# Fitting an antibody to an acidic, proline-rich surface

The site on this DUF2185 domain-containing protein posed a mixed chemical problem. Its loops interleaved carboxylates, which are costly to strip of water, with nonpolar proline rings, while nearby strands displayed arginine, leucine and aromatic side chains. An antibody Fv had to accommodate all of them. Every structure and every change in binding described here came from computation, not measurement.

Target sequence: MTVDVGDFCLVDQCILTDGVKVGFLYREPPEPGEPHGDSGWSIRGEAGDATDAEIDARAIAYVPLAAVLAVDDSWRHLVDSSPGSAFARSPRTWKFEAVDPDAE

Starting Fv: VH: EVQLVESGGGLVQPGGSLRLSCATSGYYIYFSREHWVRQAPGKGLEWVASIKVDIGRTNYNQRFKGRFTISLDKSKRTAYLQMNSLRAEDTAVYYCASNFIFSLEYWGQGTLVTVSS VL: DIQMTQSPSSLSASVGDRVTITCRASQSISWDSTNLLHWYQQKPGKAPKVLISYASTLKSGVPSRFSGSGSGTDFTLTISSLQPEDFATYYCQHSWYRIWTFGQGTKVEIK

In silico complex, binder last:
Amino acid sequence: MTVDVGDFCLVDQCILTDGVKVGFLYREPPEPGEPHGDSGWSIRGEAGDATDAEIDARAIAYVPLAAVLAVDDSWRHLVDSSPGSAFARSPRTWKFEAVDPDAE
Amino acid sequence: EVQLVESGGGLVQPGGSLRLSCATSGYYIYFSREHWVRQAPGKGLEWVASIKVDIGRTNYNQRFKGRFTISLDKSKRTAYLQMNSLRAEDTAVYYCASNFIFSLEYWGQGTLVTVSS
Amino acid sequence: DIQMTQSPSSLSASVGDRVTITCRASQSISWDSTNLLHWYQQKPGKAPKVLISYASTLKSGVPSRFSGSGSGTDFTLTISSLQPEDFATYYCQHSWYRIWTFGQGTKVEIK
């Protein structure tokens, strides 16, 4: 199923504005009736040296998938993954690995 | 060391109001939904409401006709259920529960609400 | 709204029996290959506990005698050899479109 990259997603604002790379992403079923279209994607920045409290305080933006791909397209090969999918960037290999979406 | 702890249950007269609290710790609340699920004595589980923590989006079981409101205080890591215009049939154990994406992985022990004259 | 119907509502069984519980959704709760159907166990006086997510994925710490199957509208929870600690009420639940609906439950009692 091909995702329309004009549909919106939730994303850590620091990915859009501060050069933080995508570190974790997961897809829920798209919500019908969203004003901009909902892709179901939630996209979170890599932790780097941030504490859990700093990560918890990160602002969230709601933007087209295309806006996230424009600043970091390292996850583009995952964009058509089905709802229920989750991926984490390995700190060791820097590649995304599929993970259990309900773990942690 | 995930913990969800409900409080605020008790005895209330019909027509009254009550606010339940669910204090959470030990997981990434910002990626989760917080839920209220109730169970009347001898009955099954009934989902009440959820809130997606990061954006504040709420969803409700419409059976309650807008009488219940879920909310969240991120800084206190606490979800709330405001219950108004209570009826005898609202008597139940109220659980808070949390999920990352789909299944309700974490549950509290519940708080009893009794609506009786 | 998607209605969830469990069958049977209750059953009596002996230790060692194979037990099968079904759950039917009023419309499909599958998205691509993902089944948004979860199974819970609840013992008296306790909060529910998730056993199986996505119809067939066994949660950590859940004994392997539990298994789940199905897709679309029809789902099954199986206990291959019932143990004394398995006497409980079992619920299916869908998470379709951010609505969370439980089936009415299936009480498994000792014969």

Binder residues carry HC or LC for the heavy or light chain, and unprefixed residues belong to the target. Numbering is sequential along each chain and follows no antibody scheme. Each trial was built on, and compared with, the best design so far, called the template.

## The heavy chain against the strands

In trial 1, the complex bearing HC Ile101→Tyr was predicted to be looser than the template's. This CDR-H3 isoleucine had rested against the target's Tyr26 and Pro101. The tyrosine variant could not be placed reliably, so crowding by the larger ring was only a possible explanation.

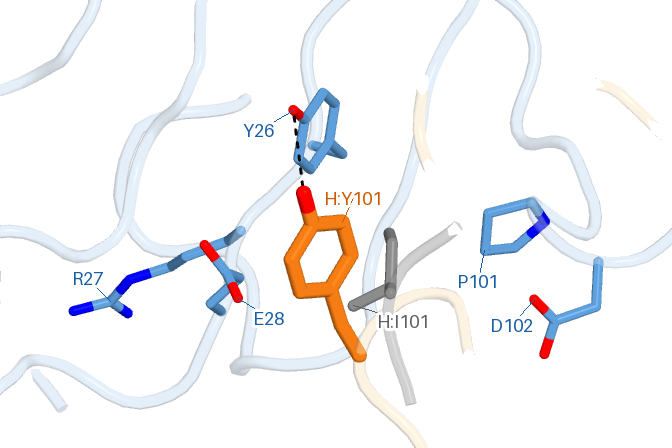
HC Ile101→Tyr near target Tyr26 and Pro101, with the old side chain gray, the new one orange and target residues blue. The close-ups each come from a single predicted structure, whose polar contacts are dashed; only those that persist from model to model count as bonds in the text.

In the HC Asp54→Phe variant of trial 2, modelled binding was weaker than in the template. The CDR-H2 aspartate had formed a salt bridge with Arg44. The new geometry was uncertain, but a phenyl ring cannot pair charges, which probably accounted for the loss.

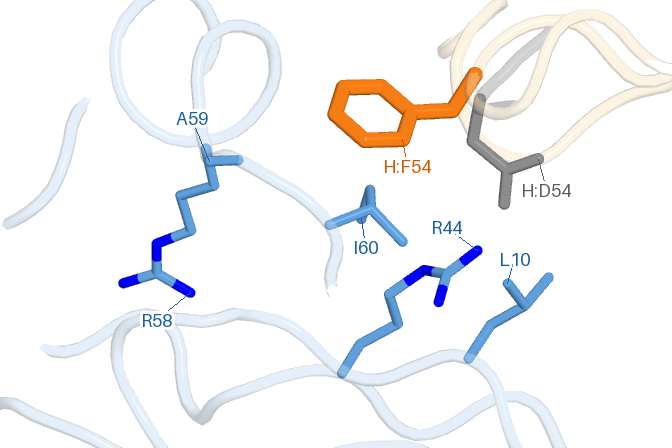
HC Asp54→Phe, laid onto the template's pose, near target Leu10, Arg44 and Ile60.

In trial 3, HC Ile55→Gln was predicted to weaken binding. Both side chains touched Leu10, but a polar amide presumably suited that leucine less well than a hydrocarbon did. The salt bridge from HC Lys52 to Glu28 also disappeared. The starting design remained the template.

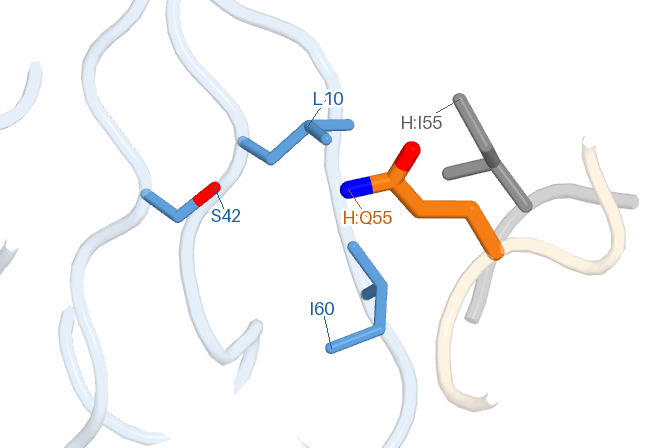
HC Ile55→Gln beside target Leu10, Ser42 and Ile60.

## The proline-rich loops and the helix

Upon LC Leu36→Phe in trial 4, the complex was expected to form more readily. The CDR-L1 leucine had reached only Pro29, whereas phenylalanine also met Pro83 and Gly84. LC Trp96 and LC Tyr97 closed onto Pro29, although HC Arg57 lost its bridge to Glu34. Aromatic faces stack well on proline, which may have helped in this template. The mutation was carried forward.

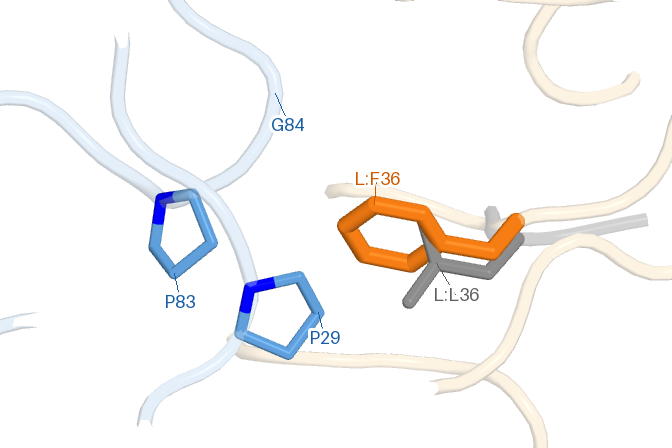
LC Leu36→Phe among target Pro29, Pro83 and Gly84.

In trial 5, the HC Phe102→Met variant's predicted engagement with the target faded. The ring had lain against Val99 and Pro101, while methionine turned to Glu28, Pro29 and Gly84. Despite new contacts elsewhere, LC Phe36 lost Gly84 and LC Tyr97 lost Pro29, suggesting that the flexible chain disturbed neighbouring packing. Phenylalanine stayed.

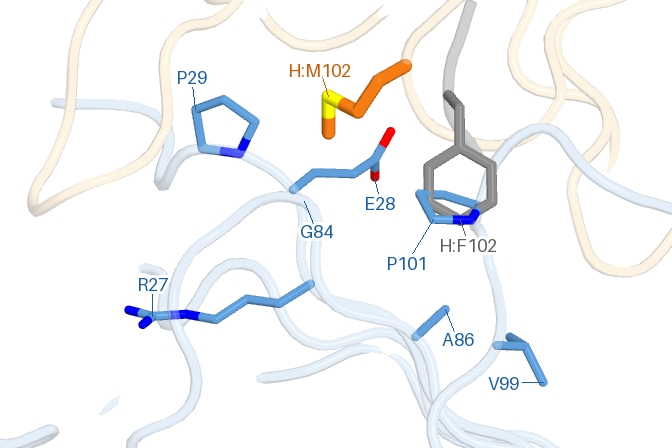
HC Phe102→Met with target Glu28, Pro29, Gly84, Val99 and Pro101.

The binding prediction for HC Tyr30→Phe, in trial 6, was essentially no change. The ring still lay on Asp56 and added Ile60, and HC Tyr28 settled against Asp52. The hydroxyl seemed dispensable in this pose, but the extra packing brought no evident benefit, so tyrosine remained.

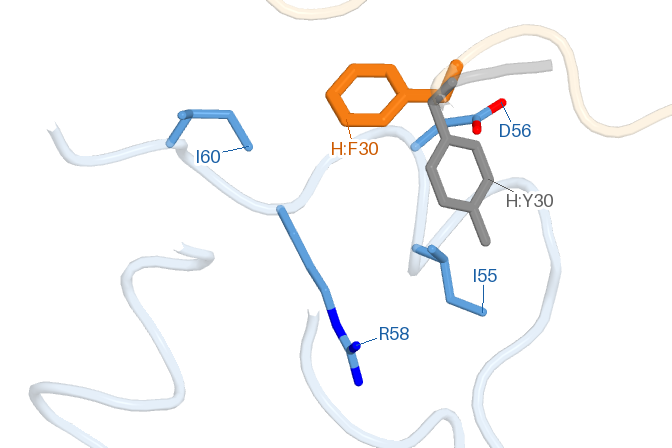
HC Tyr30→Phe near target Asp56, Arg58 and Ile60.

In trial 7, the complex bearing both HC Ile101→Val and LC Trp31→Tyr was predicted to be tighter. Valine kept the contact with Tyr26 but gave up Ala86. Tyrosine preserved tryptophan's contacts with Pro30 and Pro83 and added Met1. Elsewhere, HC Tyr30 gained hydrogen bonds to Asp56 and the Arg58 backbone, while LC Phe36 left Gly84. Smaller side chains may have let the Fv seat better, but neither mutation could be credited alone. Both entered the template.

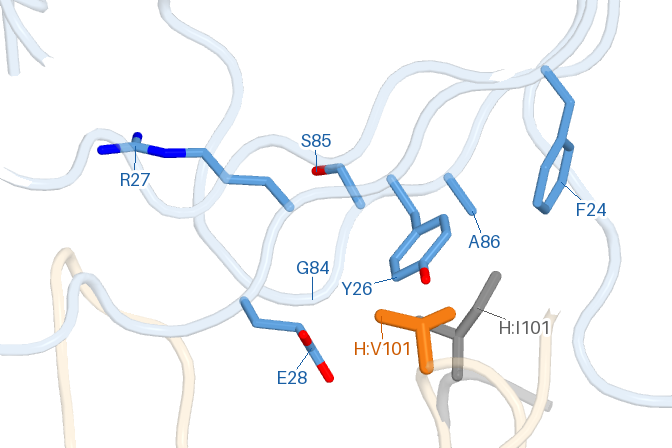
HC Ile101→Val near target Phe24, Tyr26 and Ala86.

In trial 8's variant, HC Tyr28→Thr with LC Leu58→Ile, computed binding was about as strong as in the template. Threonine lost tyrosine's packing against Asp52 but retained the hydrogen bond to it and the contact with Ile55, so a small hydroxyl side chain may have sufficed. At LC 58, either isomer merely grazed Asp102. Neither mutation was kept.

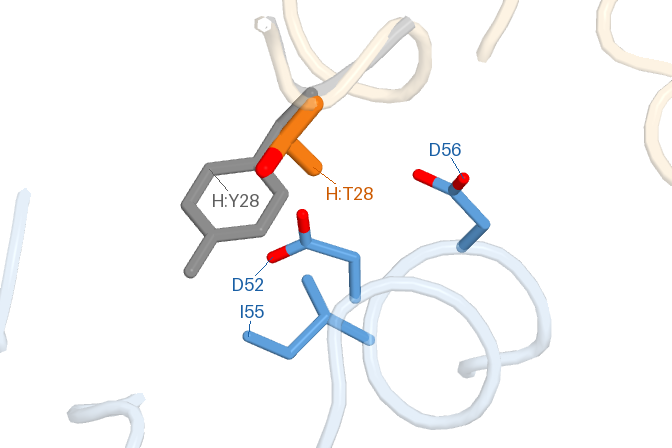
HC Tyr28→Thr beside target Asp52, Ile55 and Asp56.

## Around Glu28 and Pro83

In trial 9, HC Arg33→Leu was predicted to weaken binding greatly. Arginine had formed a salt bridge with Glu28, which the shorter, neutral leucine scarcely reached. HC Tyr28 also lost its packing on the helix, and HC Tyr30 its hydrogen bond to Asp12. The arginine probably both compensated the acid and positioned CDR-H1, and it was retained.

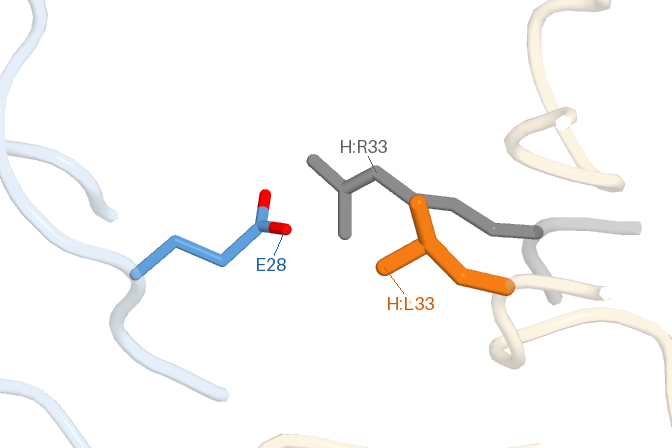
HC Arg33→Leu with target Glu28.

Upon LC Thr34→Tyr in trial 10, the complex was expected to form less readily. Threonine had nestled against Pro83 and hydrogen-bonded to its backbone, whereas tyrosine only brushed it. The pose shifted, trading CDR-H1 contacts for new ones at Tyr26 and Pro101. The long ring presumably held its hydroxyl too far out to make the same bond, and threonine stayed.

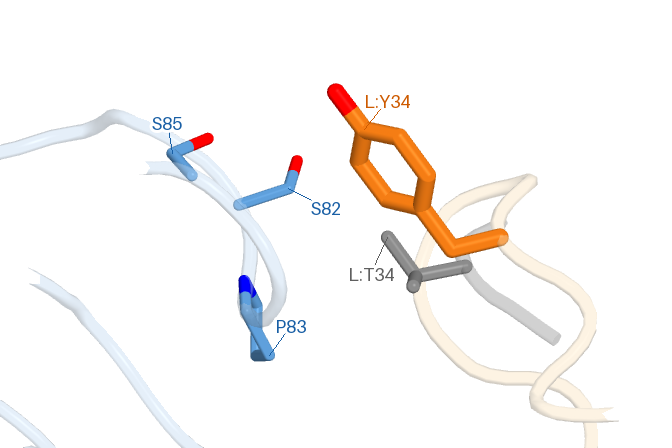
LC Thr34→Tyr near target Ser82, Pro83 and Ser85.

In trial 11, the HC Arg33→Ser variant's modelled engagement fell sharply. Serine made no lasting contact in place of the Glu28 bridge, and CDR-H1 again lost contacts with the helix. HC Arg57 paired with Glu28 instead, without rescuing the design. With both a polar and a nonpolar substitute rejected, the position appeared to need arginine's reach and charge.

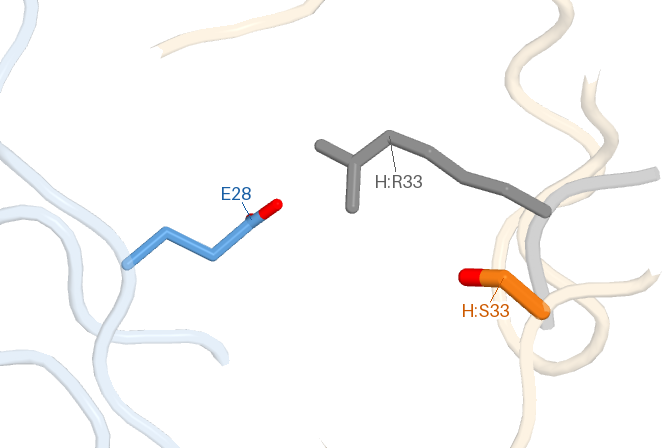
HC Arg33→Ser with target Glu28.

## The acidic tail and neighbouring loops

The binding prediction for HC Glu105→Lys, in trial 12, was a gain. Glutamate had hardly met Pro101, whereas lysine lay along Asp102 and Ala103 and hydrogen-bonded to their backbones. Other contacts rearranged, with HC Val101 gaining Pro101 and HC Phe102 losing Val99. The lysine formed no salt bridge, but reversing the charge probably relieved repulsion from the target's acidic C-terminal tail. The mutation was adopted.

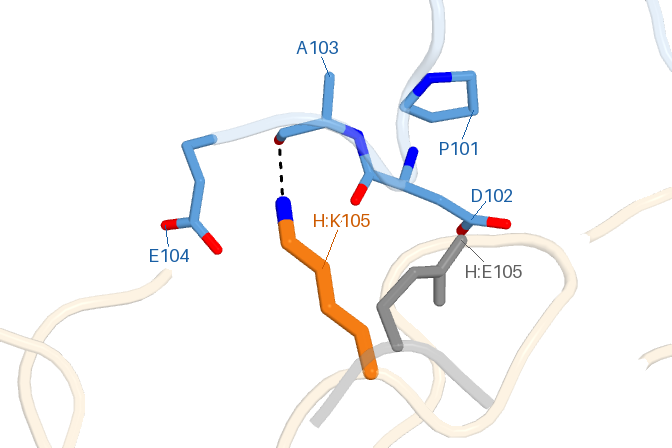
HC Glu105→Lys beside target Pro101, Asp102, Ala103 and Glu104.

In trial 13, the complex bearing the reversion LC Phe36→Leu was predicted to be about as tight as the template's. Leucine held Pro29 but lost Pro83, and LC Tyr97 lost contacts with Pro29 and Pro30. The contacts did not explain why this cost so little. The ring's earlier advantage apparently depended on the rest of the design, although phenylalanine stayed in the template.

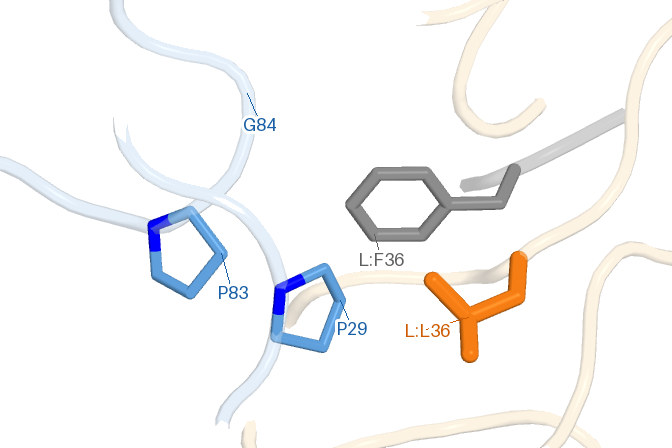
LC Phe36→Leu among target Pro29, Pro83 and Gly84.

In the LC Tyr54→Arg variant of trial 14, computed binding was stronger. The CDR-L2 tyrosine had only skimmed Gly84, while arginine formed a salt bridge with Asp100. HC Phe102 gained packing and a backbone hydrogen bond with Asp102, and HC Phe100 met Tyr26. These gains seemingly outweighed losses that included the bridge from HC Lys52 to Glu28 and the hydrogen bond from HC Lys105 to Asp102. Arginine was carried forward.

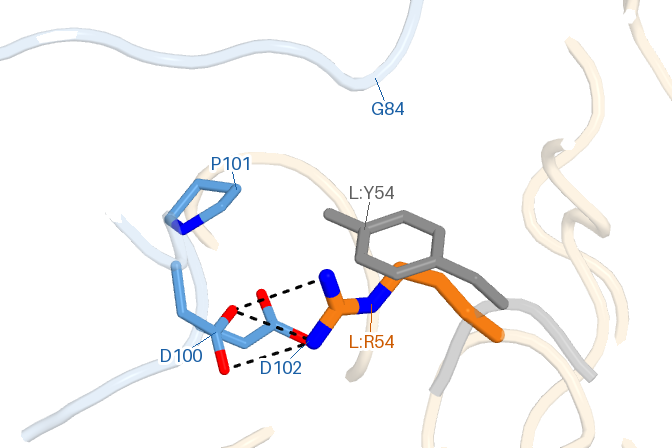
LC Tyr54→Arg near target Gly84, Asp100 and Asp102.

## CDR-L3 and CDR-H2

In trial 15, LC Ser95→Thr was predicted to weaken binding. Neither residue touched the target consistently, and the mixed gains and losses elsewhere gave no clear explanation. The added methyl group may have altered the shape of CDR-L3. Serine was kept.

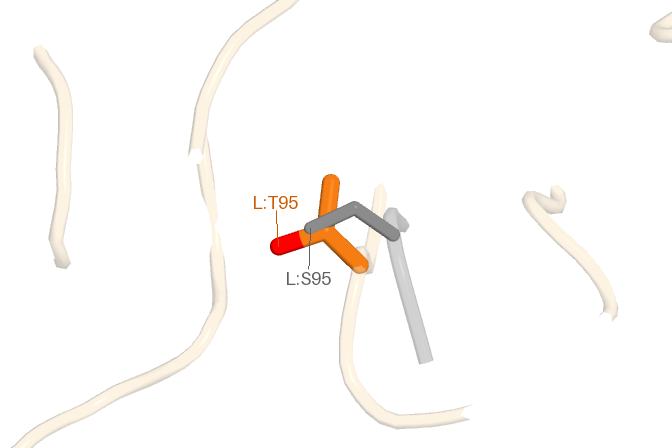
LC Ser95→Thr, with no target residue close enough to draw.

Upon HC Asp54→Ile in trial 16, the complex was expected to form far less readily. Isoleucine exchanged the Arg44 salt bridge for packing against Leu10 and Ile60, and CDR-H1 lost contacts with Asp12, Ile55 and Asp56. Together with the phenylalanine result, this suggested that nonpolar surface could not replace the charge pair. Aspartate remained.

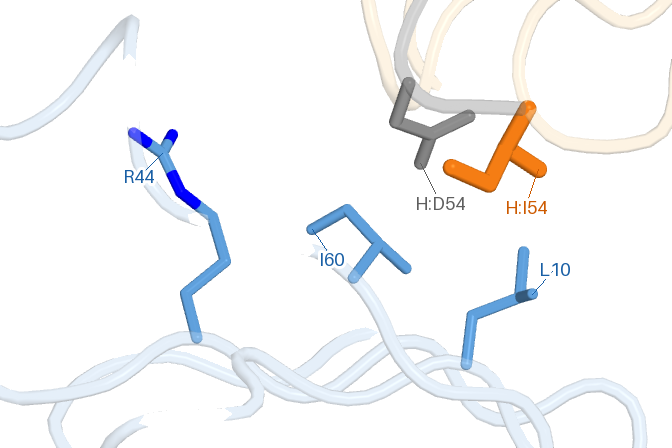
HC Asp54→Ile among target Leu10, Arg44 and Ile60.

## The interface as a whole

The best design was that of trial 14, which was predicted to bind far better than the start and had a confidently modelled interface. It carried HC Ile101→Val, HC Glu105→Lys, LC Trp31→Tyr, LC Leu36→Phe and LC Tyr54→Arg.

Final Fv: VH: EVQLVESGGGLVQPGGSLRLSCATSGYYIYFSREHWVRQAPGKGLEWVASIKVDIGRTNYNQRFKGRFTISLDKSKRTAYLQMNSLRAEDTAVYYCASNFVFSLKYWGQGTLVTVSS VL: DIQMTQSPSSLSASVGDRVTITCRASQSISYDSTNFLHWYQQKPGKAPKVLISRASTLKSGVPSRFSGSGSGTDFTLTISSLQPEDFATYYCQHSWYRIWTFGQGTKVEIK

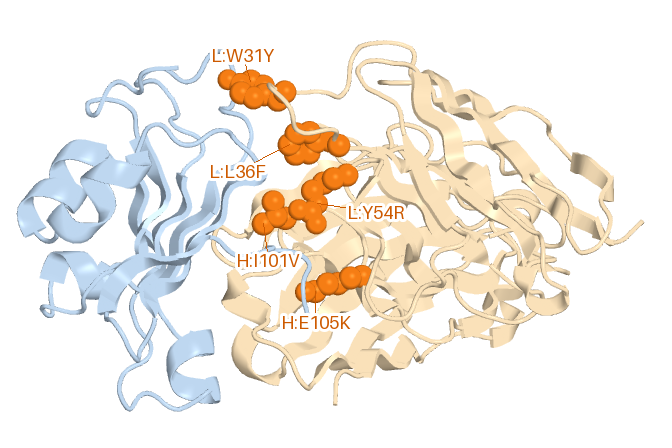
The final complex, with the target pale blue, the binder pale orange and side chains that differ from the start as orange spheres.

The predictions favored matching charges locally. The largest losses came from breaking the pairs of HC Arg33 with Glu28 and HC Asp54 with Arg44, so even this acidic target called for an acid in one place. Its tail favored long cationic side chains at HC 105 and LC 54.

Around those charges, the predictions favored a hydrocarbon at HC 55 against Leu10, a compact branched residue at HC 101 against Tyr26, phenylalanine at HC 102, and a short hydrogen-bond donor at LC 34 for the Pro83 backbone. Aromatic rings at LC 31, LC 36 and LC 97 covered the prolines, although leucine eventually served about as well at LC 36. HC 28 and HC 30 tolerated substitutes that preserved their main contacts. The predictions argued against neutralizing either key charge pair, putting large rings at HC 101 or LC 34, and assuming that a residue out of contact, such as LC Ser95, was free to change.